# Tuning a minibinder against the thioesterase YbgC

The target is the acyl-CoA thioester hydrolase YbgC. The site consists of an exposed β-strand and the helices and loops around it, and the binder is a 94-residue minibinder. All structures and binding outcomes here are model predictions, so experiments might show something different.

Target sequence: MREAPARPAVHSLPVRVYYEDTDAGGVLYHASHVRFFERGRTEFLRSAGILQSELNAAPAAERVLFVVRRMTIDYLKPAFLDDLLSVETVVREITGTRVSMGQTLLRGDMPLATAEVLVVAIGADLRPVRVPDAIAARLSAPQHGQD

Starting binder sequence: GDHDVFFRVTVELEFSEKEGRFVLAEFEVQVFAPGDDTVVSTKMKRNGNTVIVTVRFSSGRVLRMRFDIEVEEDANDNGFIDIEVRPASPDDDQ

Folding the sequences together gives this model.
């Protein structure tokens, strides 16, 4: 049996640049990169079966939330109104309470920005907790629609 | 223009026991330009969750950026951080 062509391990989210995302000259605000990256992470989690709203609604004893502890962004090239971009997201490492993620904002093949995101699992008291094994397994599994 | 300038921005949060929430712990920016232009100075002025960064280059070029770092007091769909960045304006010197 031939599997469907292997998809990249990389989750990808298409994003169109709108007026609301740009300055008066039609250049993407730097803040829009951060929001696009956040959408990319949210949709990555969704594809792994993890809905943050459900995590937030869990009973306090079971609650595990994922928050950004550190974010390093390389701003490489501008984007413009009407550009069709993509946000790629990968998990680099899961250790203890931490999930390291890499993200790239692309126009076609051209990287416009990259992000290294350190995400920490926290409990209801907002203190770090170990990433549950079930969640770690989902984050390490192939993207939705891949084997 | 600034489209030939590469930035690296790092934002780090830490949990404040005193305030019972995550707060901004560290903000760093590195700016690079192509060719022989080099950074002569980087000045940062922080007021709460706003950072104004002024970078002066050997060419005489000046780059001014305003960062507004939104630190959420509770978890939300976006996590604890939202970073807004725009060119600084004269009003940002107030």
């Amino acid at each position: 049996m031939r599997e469907a062509p292997a998809r990249p391990a990389v989750h990808s989210l298409p994003v169109r640049v709108y007026y609301e995302d740009t300055d008066a000259g039609g250049v993407l605000y730097h803040a829009s990169h951060v929001r696009f990256f956040e959408r990319g992470r949210t949709e990555f989690l969704r594809s792994a079966g993890i809905l943050q709203s459900e995590l937030n609604a869990a009973p306090a004893a079971e609650r595990v939330l994922f928050v950004v502890r550190r974010m390093t962004i390389d701003y490489l090239k501008p984007a413009f109104l009407d550009d069709l971009l993509s946000v790629e997201t990968v998990v680099r490492e899961i250790t203890g309470t931490r999930v390291s993620m890499g993200q790239t904002l692309l126009r076609g093949d051209m990287p416009l920005a990259t992000a290294e995101v350190l995400v920490v699992a926290i409990g209801a008291d907002l203190r770090p907790v170990r990433v549950p094994d079930a969640i770690a397994a989902r984050l390490s599994a192939p993207q939705h629609g891949q084997d | 223009g600034d489209h030939d300038v590469f930035f690296r921005v790092t934002v780090e949060l830490e949990f404040s026991e005193k305030e019972g929430r995550f707060v901004l712990a560290e903000f760093e920016v590195q700016v690079f330009a192509p060719g022989d232009d080099t950074v002569v100075s980087t000045k940062m002025k922080r007021n709460g969750n706003t950072v104004i960064v002024t970078v002066r280059f050997s060419s005489g070029r000046v780059l001014r950026m305003r960062f507004d770092i939104e630190v959420e007091e509770d978890a939300n769909d976006n996590g604890f951080i939202d970073i807004e960045v725009r060119p600084a304006s004269p009003d940002d010197d107030q």

At the start, the binder's first strand pairs with the target backbone from Arg69 to Tyr75, while its sixth strand lies against target Val68 and the helix carrying His30. Each round makes substitutions in the best design so far and is compared with it. Residues belong to the binder unless identified as the target's.

## Round 1: p.Glu12Trp and p.Leu13Trp

Both positions are in the first strand. Glu12 forms a salt bridge with target Arg69 and rests against target Arg70, while Leu13 hydrogen-bonds to target Arg69 through its backbone.

With this pair, predicted binding goes down, and it is dropped. Trp13 keeps the backbone bonds and spreads over target Val68, Arg69 and Arg70, but Trp12 loses the salt bridge. The added bulk may not repay the loss of a negative charge beside these arginines.

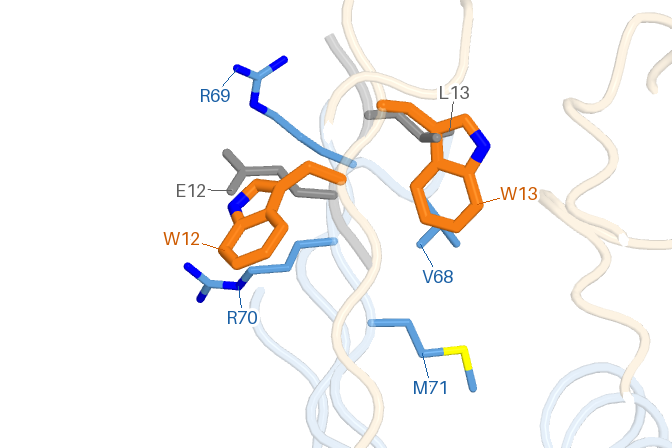
Close-up of p.Leu13Trp and p.Glu12Trp, with old side chains gray, new ones orange, and target Val68, Arg69, Arg70 and Met71 blue. Only one of the repeated predictions is pictured each time, with dashes for its possible hydrogen bonds; the text goes by what most predictions agree on, which may be fewer bonds.

## Round 2: p.Arg8Leu, p.Glu12Pro, p.Asn76Lys and p.Val85Leu

Arg8 and Glu12 form salt bridges with target Asp74 and Arg69, respectively. Loop residue Asn76 grazes target Asn56, and sixth-strand Val85 touches target His30.

This variant is expected to leave the binder far less able to bind, and is discarded. It cannot be placed reliably on the target, so there are no new contacts to read. Losing the charges and putting proline into a pairing strand are both plausible causes.

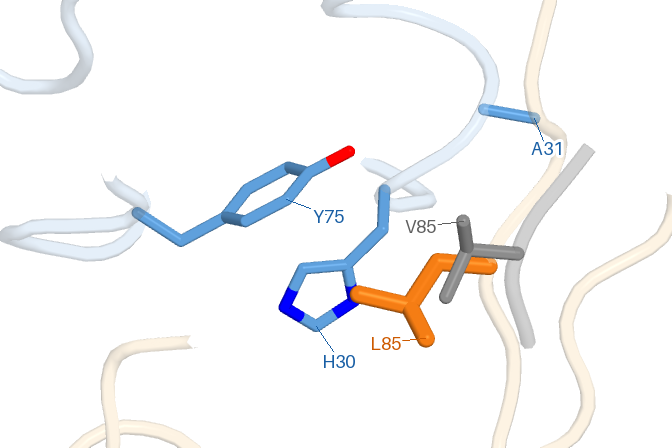
Close-up of p.Val85Leu with target His30, Ala31 and Tyr75, the variant laid onto the earlier pose.

## Round 3: p.Asp2Ile

Asp2, in the N-terminal loop, makes no lasting contact with the target.

The sequence containing p.Asp2Ile is predicted to bind much more tightly and becomes the best design so far. Ile2 settles against target His30, and Ile83 gains a backbone hydrogen bond with target Ala31. A nonpolar side chain probably suits this spot because it joins Phe7 and Val85 around the histidine ring without the cost of burying a charge.

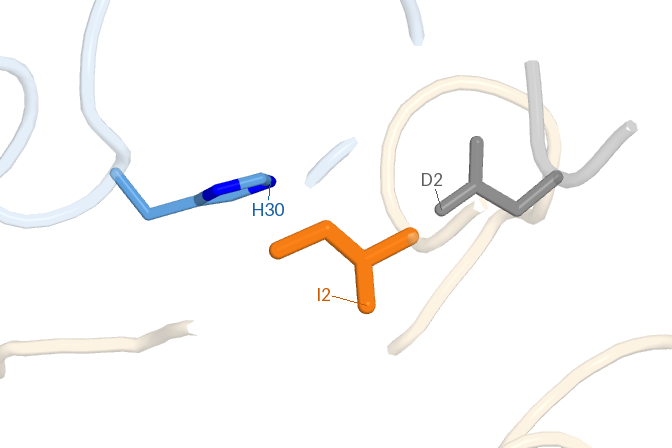
Close-up of p.Asp2Ile with target His30, the old binder laid onto the new pose.

## Round 4: p.Gly20Ile

Gly20 sits in the second strand and does not consistently touch the target.

If I had to sum up the prediction, it'd be much worse, so glycine stays. Ile20 does not engage the target either. Although Leu13 and Phe22 gain some packing, Ile2, Phe15 and Phe80 lose touch with target His30, Leu126 and Glu38, respectively. The effect looks indirect, perhaps because the binder's fold has no room for a branched side chain here.

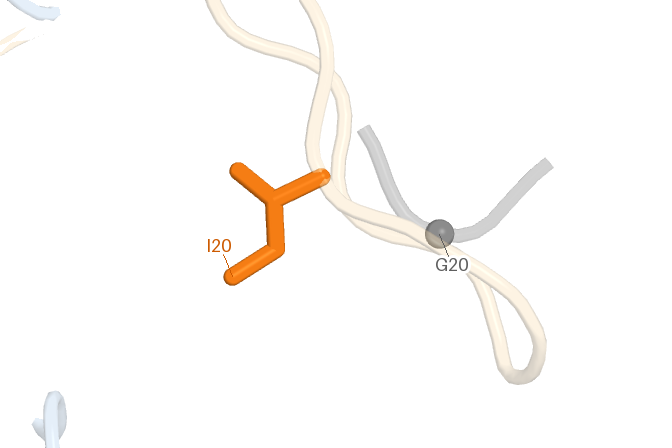
Close-up of p.Gly20Ile, the old binder laid onto the new pose, with no target residue near enough to draw.

## Round 5: p.His3Phe, p.Phe6Ala, p.Glu12Asp and p.Gly79Ala

Loop residue His3 touches target Val27, first-strand Phe6 touches target Leu76, and Glu12 pairs with target Arg69. Gly79, in the sixth strand, makes a backbone hydrogen bond with target Phe66.

The calculations indicate that this set is neutral toward complex formation, and it is not kept. Phe3 meets target His30 while Ile2 loses it, and Asp12 forms its salt bridge with target Arg70. Ala6 still reaches target Leu76, and Ala79 touches target Val67. These exchanges may simply cancel.

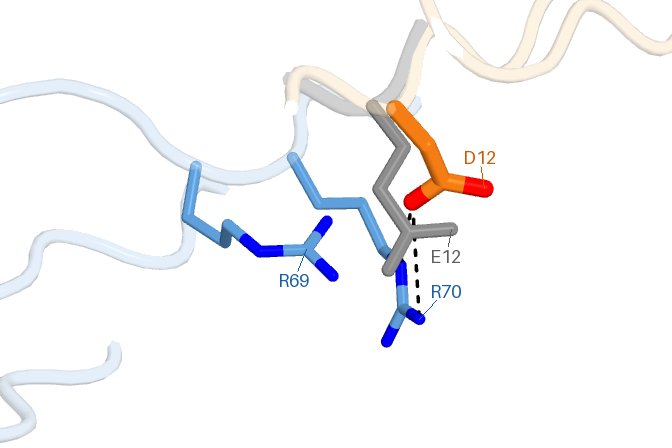
Close-up of p.Glu12Asp with target Arg69 and Arg70.

## Round 6: p.Gly79Asp

Here Gly79, with its backbone bond to target Phe66, is changed alone.

Predicted binding stays put, as does the best design so far. Asp79 lies against target Val67, while Phe80 and Glu84 lose contact with target Glu38 and Ala31. The carboxylate finds no charged partner, which may be why it adds nothing.

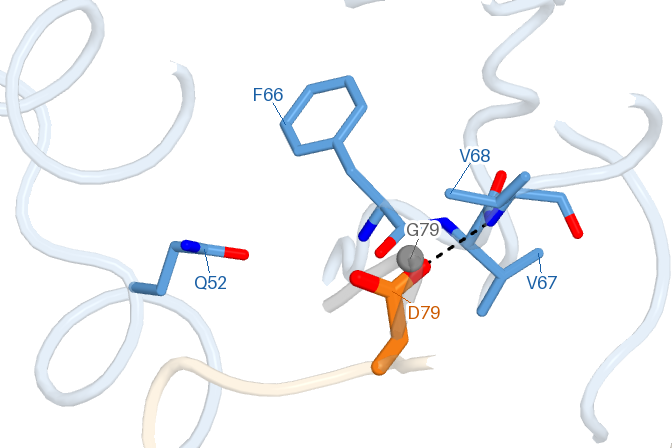
Close-up of p.Gly79Asp with target Gln52, Phe66, Val67 and Val68.

## Round 7: p.Ile2Leu and p.Asp77Gly

Ile2 rests on target His30, while Asp77, in the sixth strand, has no stable partner on the target.

This variant is expected to leave the binder about as able to bind as before, and is not adopted. Leu2 keeps the histidine contact, Gly77 only brushes target Leu126, and Phe80 loses target Glu38. Position 2 appears to accept either aliphatic shape.

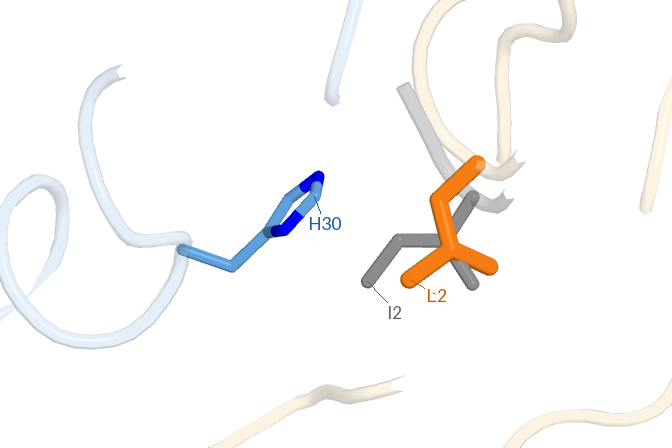
Close-up of p.Ile2Leu with target His30.

## Round 8: p.Asp77Gly

Asp77, which makes no persistent target contact, is now replaced on its own.

The sequence is predicted to bind with essentially unchanged tightness, so the substitution is set aside. Gly77 makes no lasting contact either, and Glu84 loses target Ala31. The aspartate side chain seems to contribute little here.

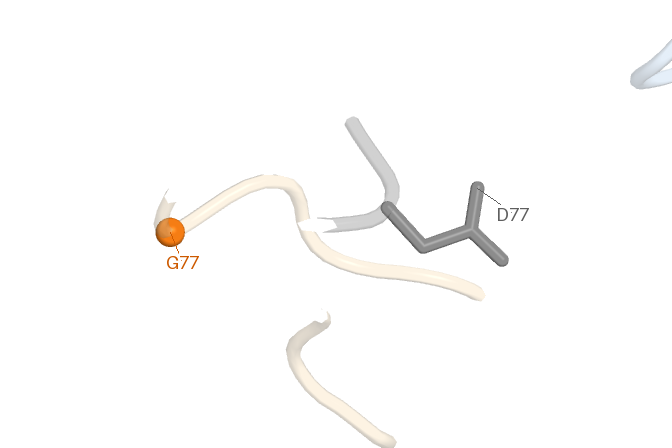
Close-up of p.Asp77Gly, the old binder laid onto the new pose, with no target residue near enough to draw.

## Round 9: p.Phe6Ala and p.Asn78Lys

Phe6 leans on target Leu76. Asn78, in the sixth strand, hydrogen-bonds to target Gln52 and touches target Leu65 and Phe66.

In a word, the prediction is better, and both substitutions carry forward. Ala6 retains the leucine contact, but Lys78 has no stable partner and Glu84 loses target Ala31. The contacts do not explain the gain, and neither substitution can be credited alone.

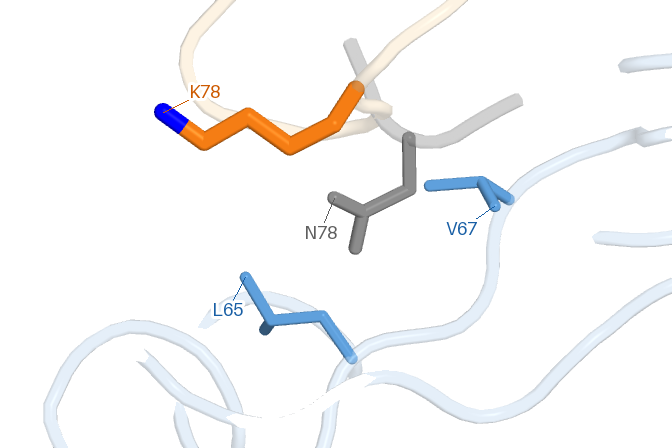
Close-up of p.Asn78Lys with target Leu65 and Val67, the old binder laid onto the new pose.

## Round 10: p.Arg8Trp

Arg8 reaches from the first strand across target Thr72 and forms a salt bridge with target Asp74.

The calculations indicate that tryptophan disfavors complex formation, so arginine stays. Trp8 still touches the aspartate but cannot complement its charge. Val9 also loses target Tyr75, though Glu84 regains target Ala31. The missing salt bridge is the likeliest cause.

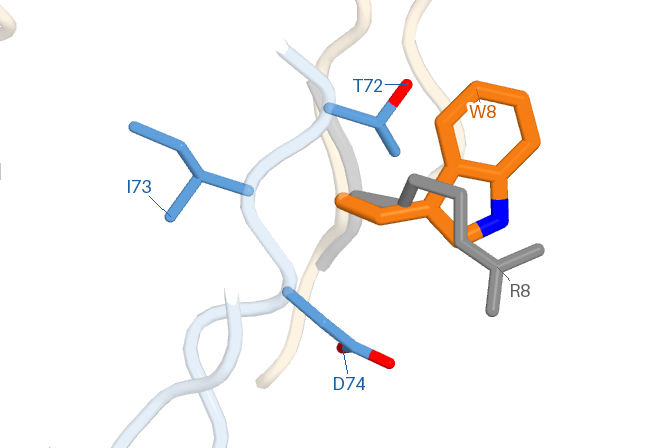
Close-up of p.Arg8Trp with target Thr72, Ile73 and Asp74.

## Round 11: p.Asp77Gly, p.Lys78Asn, p.Gly79Tyr and p.Phe80Asn

In this stretch of the sixth strand, Asp77 now skims target Glu38 and Phe66, and Lys78 has no regular partner. Gly79 grazes target Val68, and Phe80 rests against target Glu38.

Predicted binding goes up, making this the best design so far. Tyr79 pairs with the backbone of target Phe66 and Val68 and lies against target Val67. The restored Asn78 hydrogen-bonds to target Asn56 and the backbone of target Phe66, and Asn80 bonds to target Arg41. Gly77 makes only glancing contact, and Ile83 loses its bond to target Ala31. The stretch probably gains as a unit, through better strand pairing and polar complementarity.

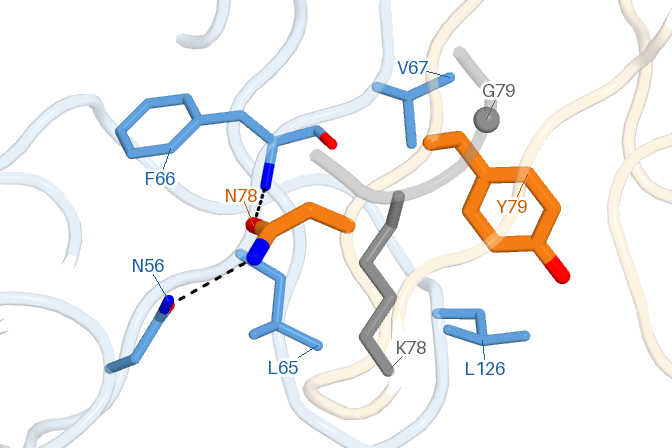
Close-up of p.Gly79Tyr and p.Lys78Asn with target Asn56, Leu65, Phe66, Val67 and Leu126.

## Round 12: p.Arg21Ile, p.Phe22Met, p.Asn76Val and p.Asn78Val

In the second strand, Arg21 brushes target Leu126, and Phe22 covers target Val67 and Ile122. Asn76 touches target Asn56, and Asn78 hydrogen-bonds to target Asn56 and Phe66.

This variant is expected to leave the binder less able to bind, and is dropped. Val76 finds target Leu65, but Ile21 and Val78 make no lasting contact, and Met22 only skims target Val68. Tyr79 also loses its backbone pairing. Removing the aromatic ring and the hydrogen-bonding amide could both contribute.

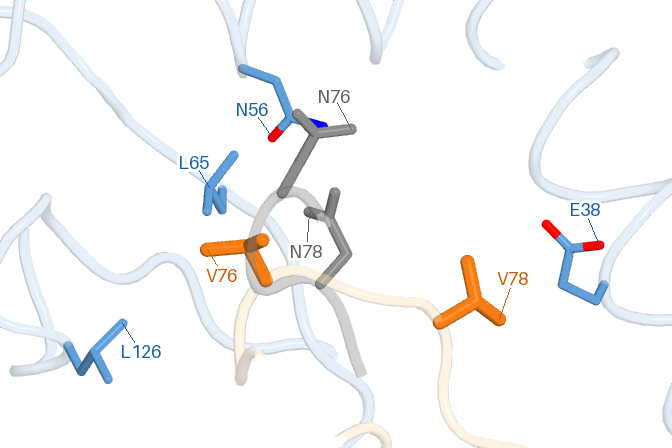
Close-up of p.Asn78Val and p.Asn76Val with target Glu38, Asn56, Leu65 and Leu126, the old binder laid onto the new pose.

## Round 13: p.Thr10Tyr and p.Val11Met

In the first strand, Thr10 touches target Arg70 and hydrogen-bonds to target Thr72. Val11 pairs with the backbone of target Met71.

The sequence is predicted to bind about as tightly as before, and is not kept. Tyr10 hydrogen-bonds to target Arg70, and Met11 adds packing against target Met71. Contacts lost at Val9, Glu12 and Asn80 may offset those gains.

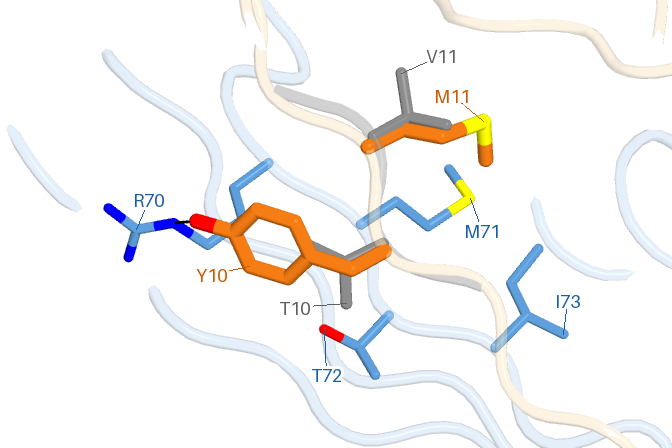
Close-up of p.Thr10Tyr and p.Val11Met with target Arg70, Met71, Thr72 and Ile73.

## Round 14: p.Leu13Ser

Leu13 holds target Arg69 through backbone hydrogen bonds.

My word for this prediction is neutral, and leucine stays. Ser13 keeps those bonds and also bonds to the backbone of target Val68. Nearby contacts reshuffle, with Glu12 losing its salt bridge to target Arg70 and Asn78 its bond to target Asn56. Position 13 seems to work mainly through its backbone.

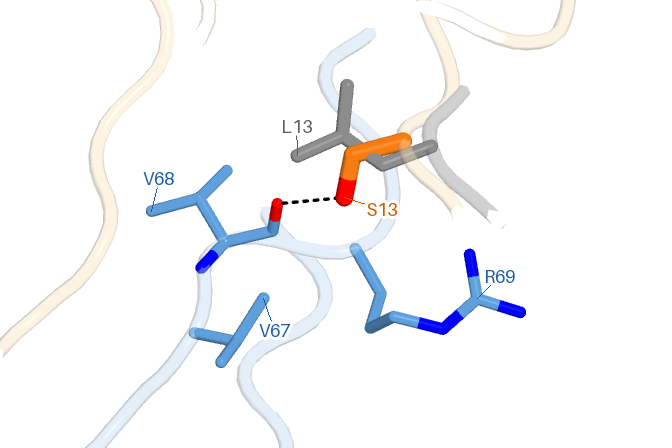
Close-up of p.Leu13Ser with target Val67, Val68 and Arg69.

## Round 15: p.Arg8Pro, p.Val9Ile, p.Leu13Ile and p.Gly77Asn

Arg8 forms its salt bridge with target Asp74, while Val9 and Leu13 pair with target Ile73 and Arg69, respectively. Gly77 lightly touches target Leu65 and Ile122.

The calculations indicate that this set strongly disfavors complex formation, and it is discarded. The strand slips by two residues, so Ile9, Val11 and Ile13 pair with target Tyr75, Ile73 and Met71. Pro8 and Asn77 hardly reach the target, and Ile2 and Phe7 leave target His30. Proline, lacking both the charge and a backbone NH, is a reasonable suspect, but it is not tested alone.

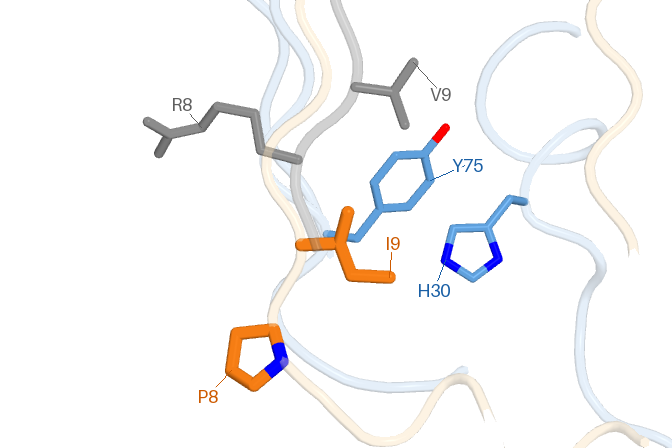
Close-up of p.Val9Ile and p.Arg8Pro with target His30 and Tyr75, the old binder laid onto the new pose.

## Round 16: p.Ile2His and p.Phe7Trp

Ile2 and first-strand Phe7 both contact target His30. Phe7 also lies against target Tyr75 and pairs with its backbone.

Predicted binding goes down sharply, and the pair is dropped. Trp7 keeps the old contacts, but His2 disengages and the pose shifts, breaking the Glu12 salt bridge to target Arg69 and the Phe15 contact with target Leu126. A more polar position 2, a bulkier position 7, or both may unsettle this cluster.

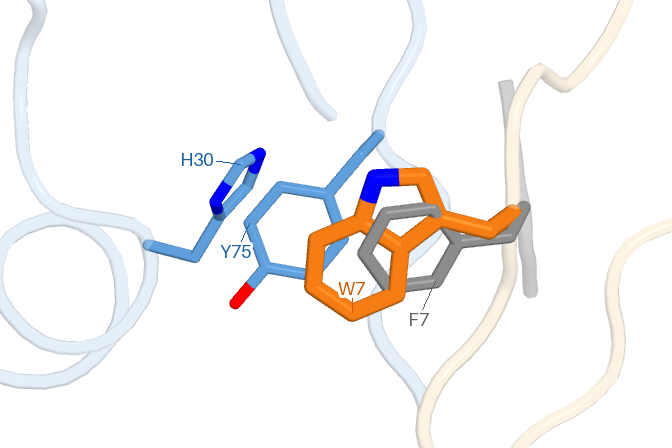
Close-up of p.Phe7Trp with target His30 and Tyr75.

## The resulting design

The overall best comes from round 11 and is predicted to bind far better than the start. It carries p.Asp2Ile, p.Phe6Ala, p.Asp77Gly, p.Gly79Tyr and p.Phe80Asn, with position 78 back at asparagine.

Final binder sequence: GIHDVAFRVTVELEFSEKEGRFVLAEFEVQVFAPGDDTVVSTKMKRNGNTVIVTVRFSSGRVLRMRFDIEVEEDANGNYNIDIEVRPASPDDDQ

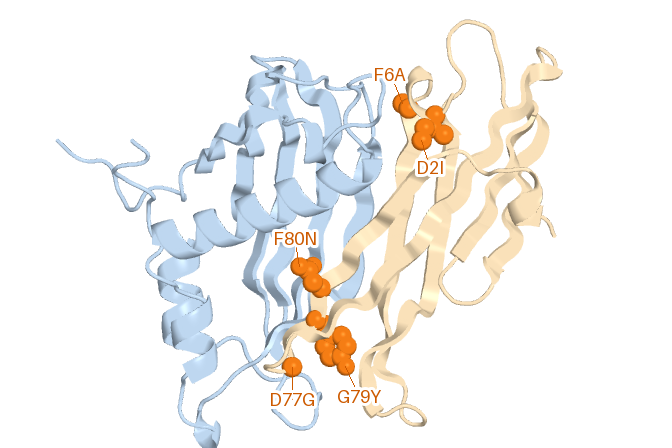
The whole final complex, with the target pale blue, the binder pale orange and side chains that differ from the start as orange spheres.

## What this target wants from a binder

The predictions favor a first strand whose positions 7, 9, 11 and 13 pair with target Tyr75, Ile73, Met71 and Arg69. Along it, they favor matching charges: arginine at 8 for target Asp74, and an acidic residue at 12 for target Arg69 and Arg70. Positions 6 and 13 tolerate small side chains.

Around target His30, the clearest computed gain comes from an aliphatic residue at position 2, alongside Phe7 and Val85. Near target Phe66 and Val67, the favored arrangement combines Gly77, Asn78, Tyr79 and Asn80, supplying backbone pairing and amide hydrogen bonds, with Phe22 covering nonpolar surface nearby.

The predictions argue against tryptophan at 8 and isoleucine in place of Gly20, even though that glycine lies off the interface. On the weaker evidence of combined substitutions, they also disfavor proline in the first strand, tryptophans at 12 and 13, histidine at 2 with tryptophan at 7, and giving up Phe22 and Asn78 together.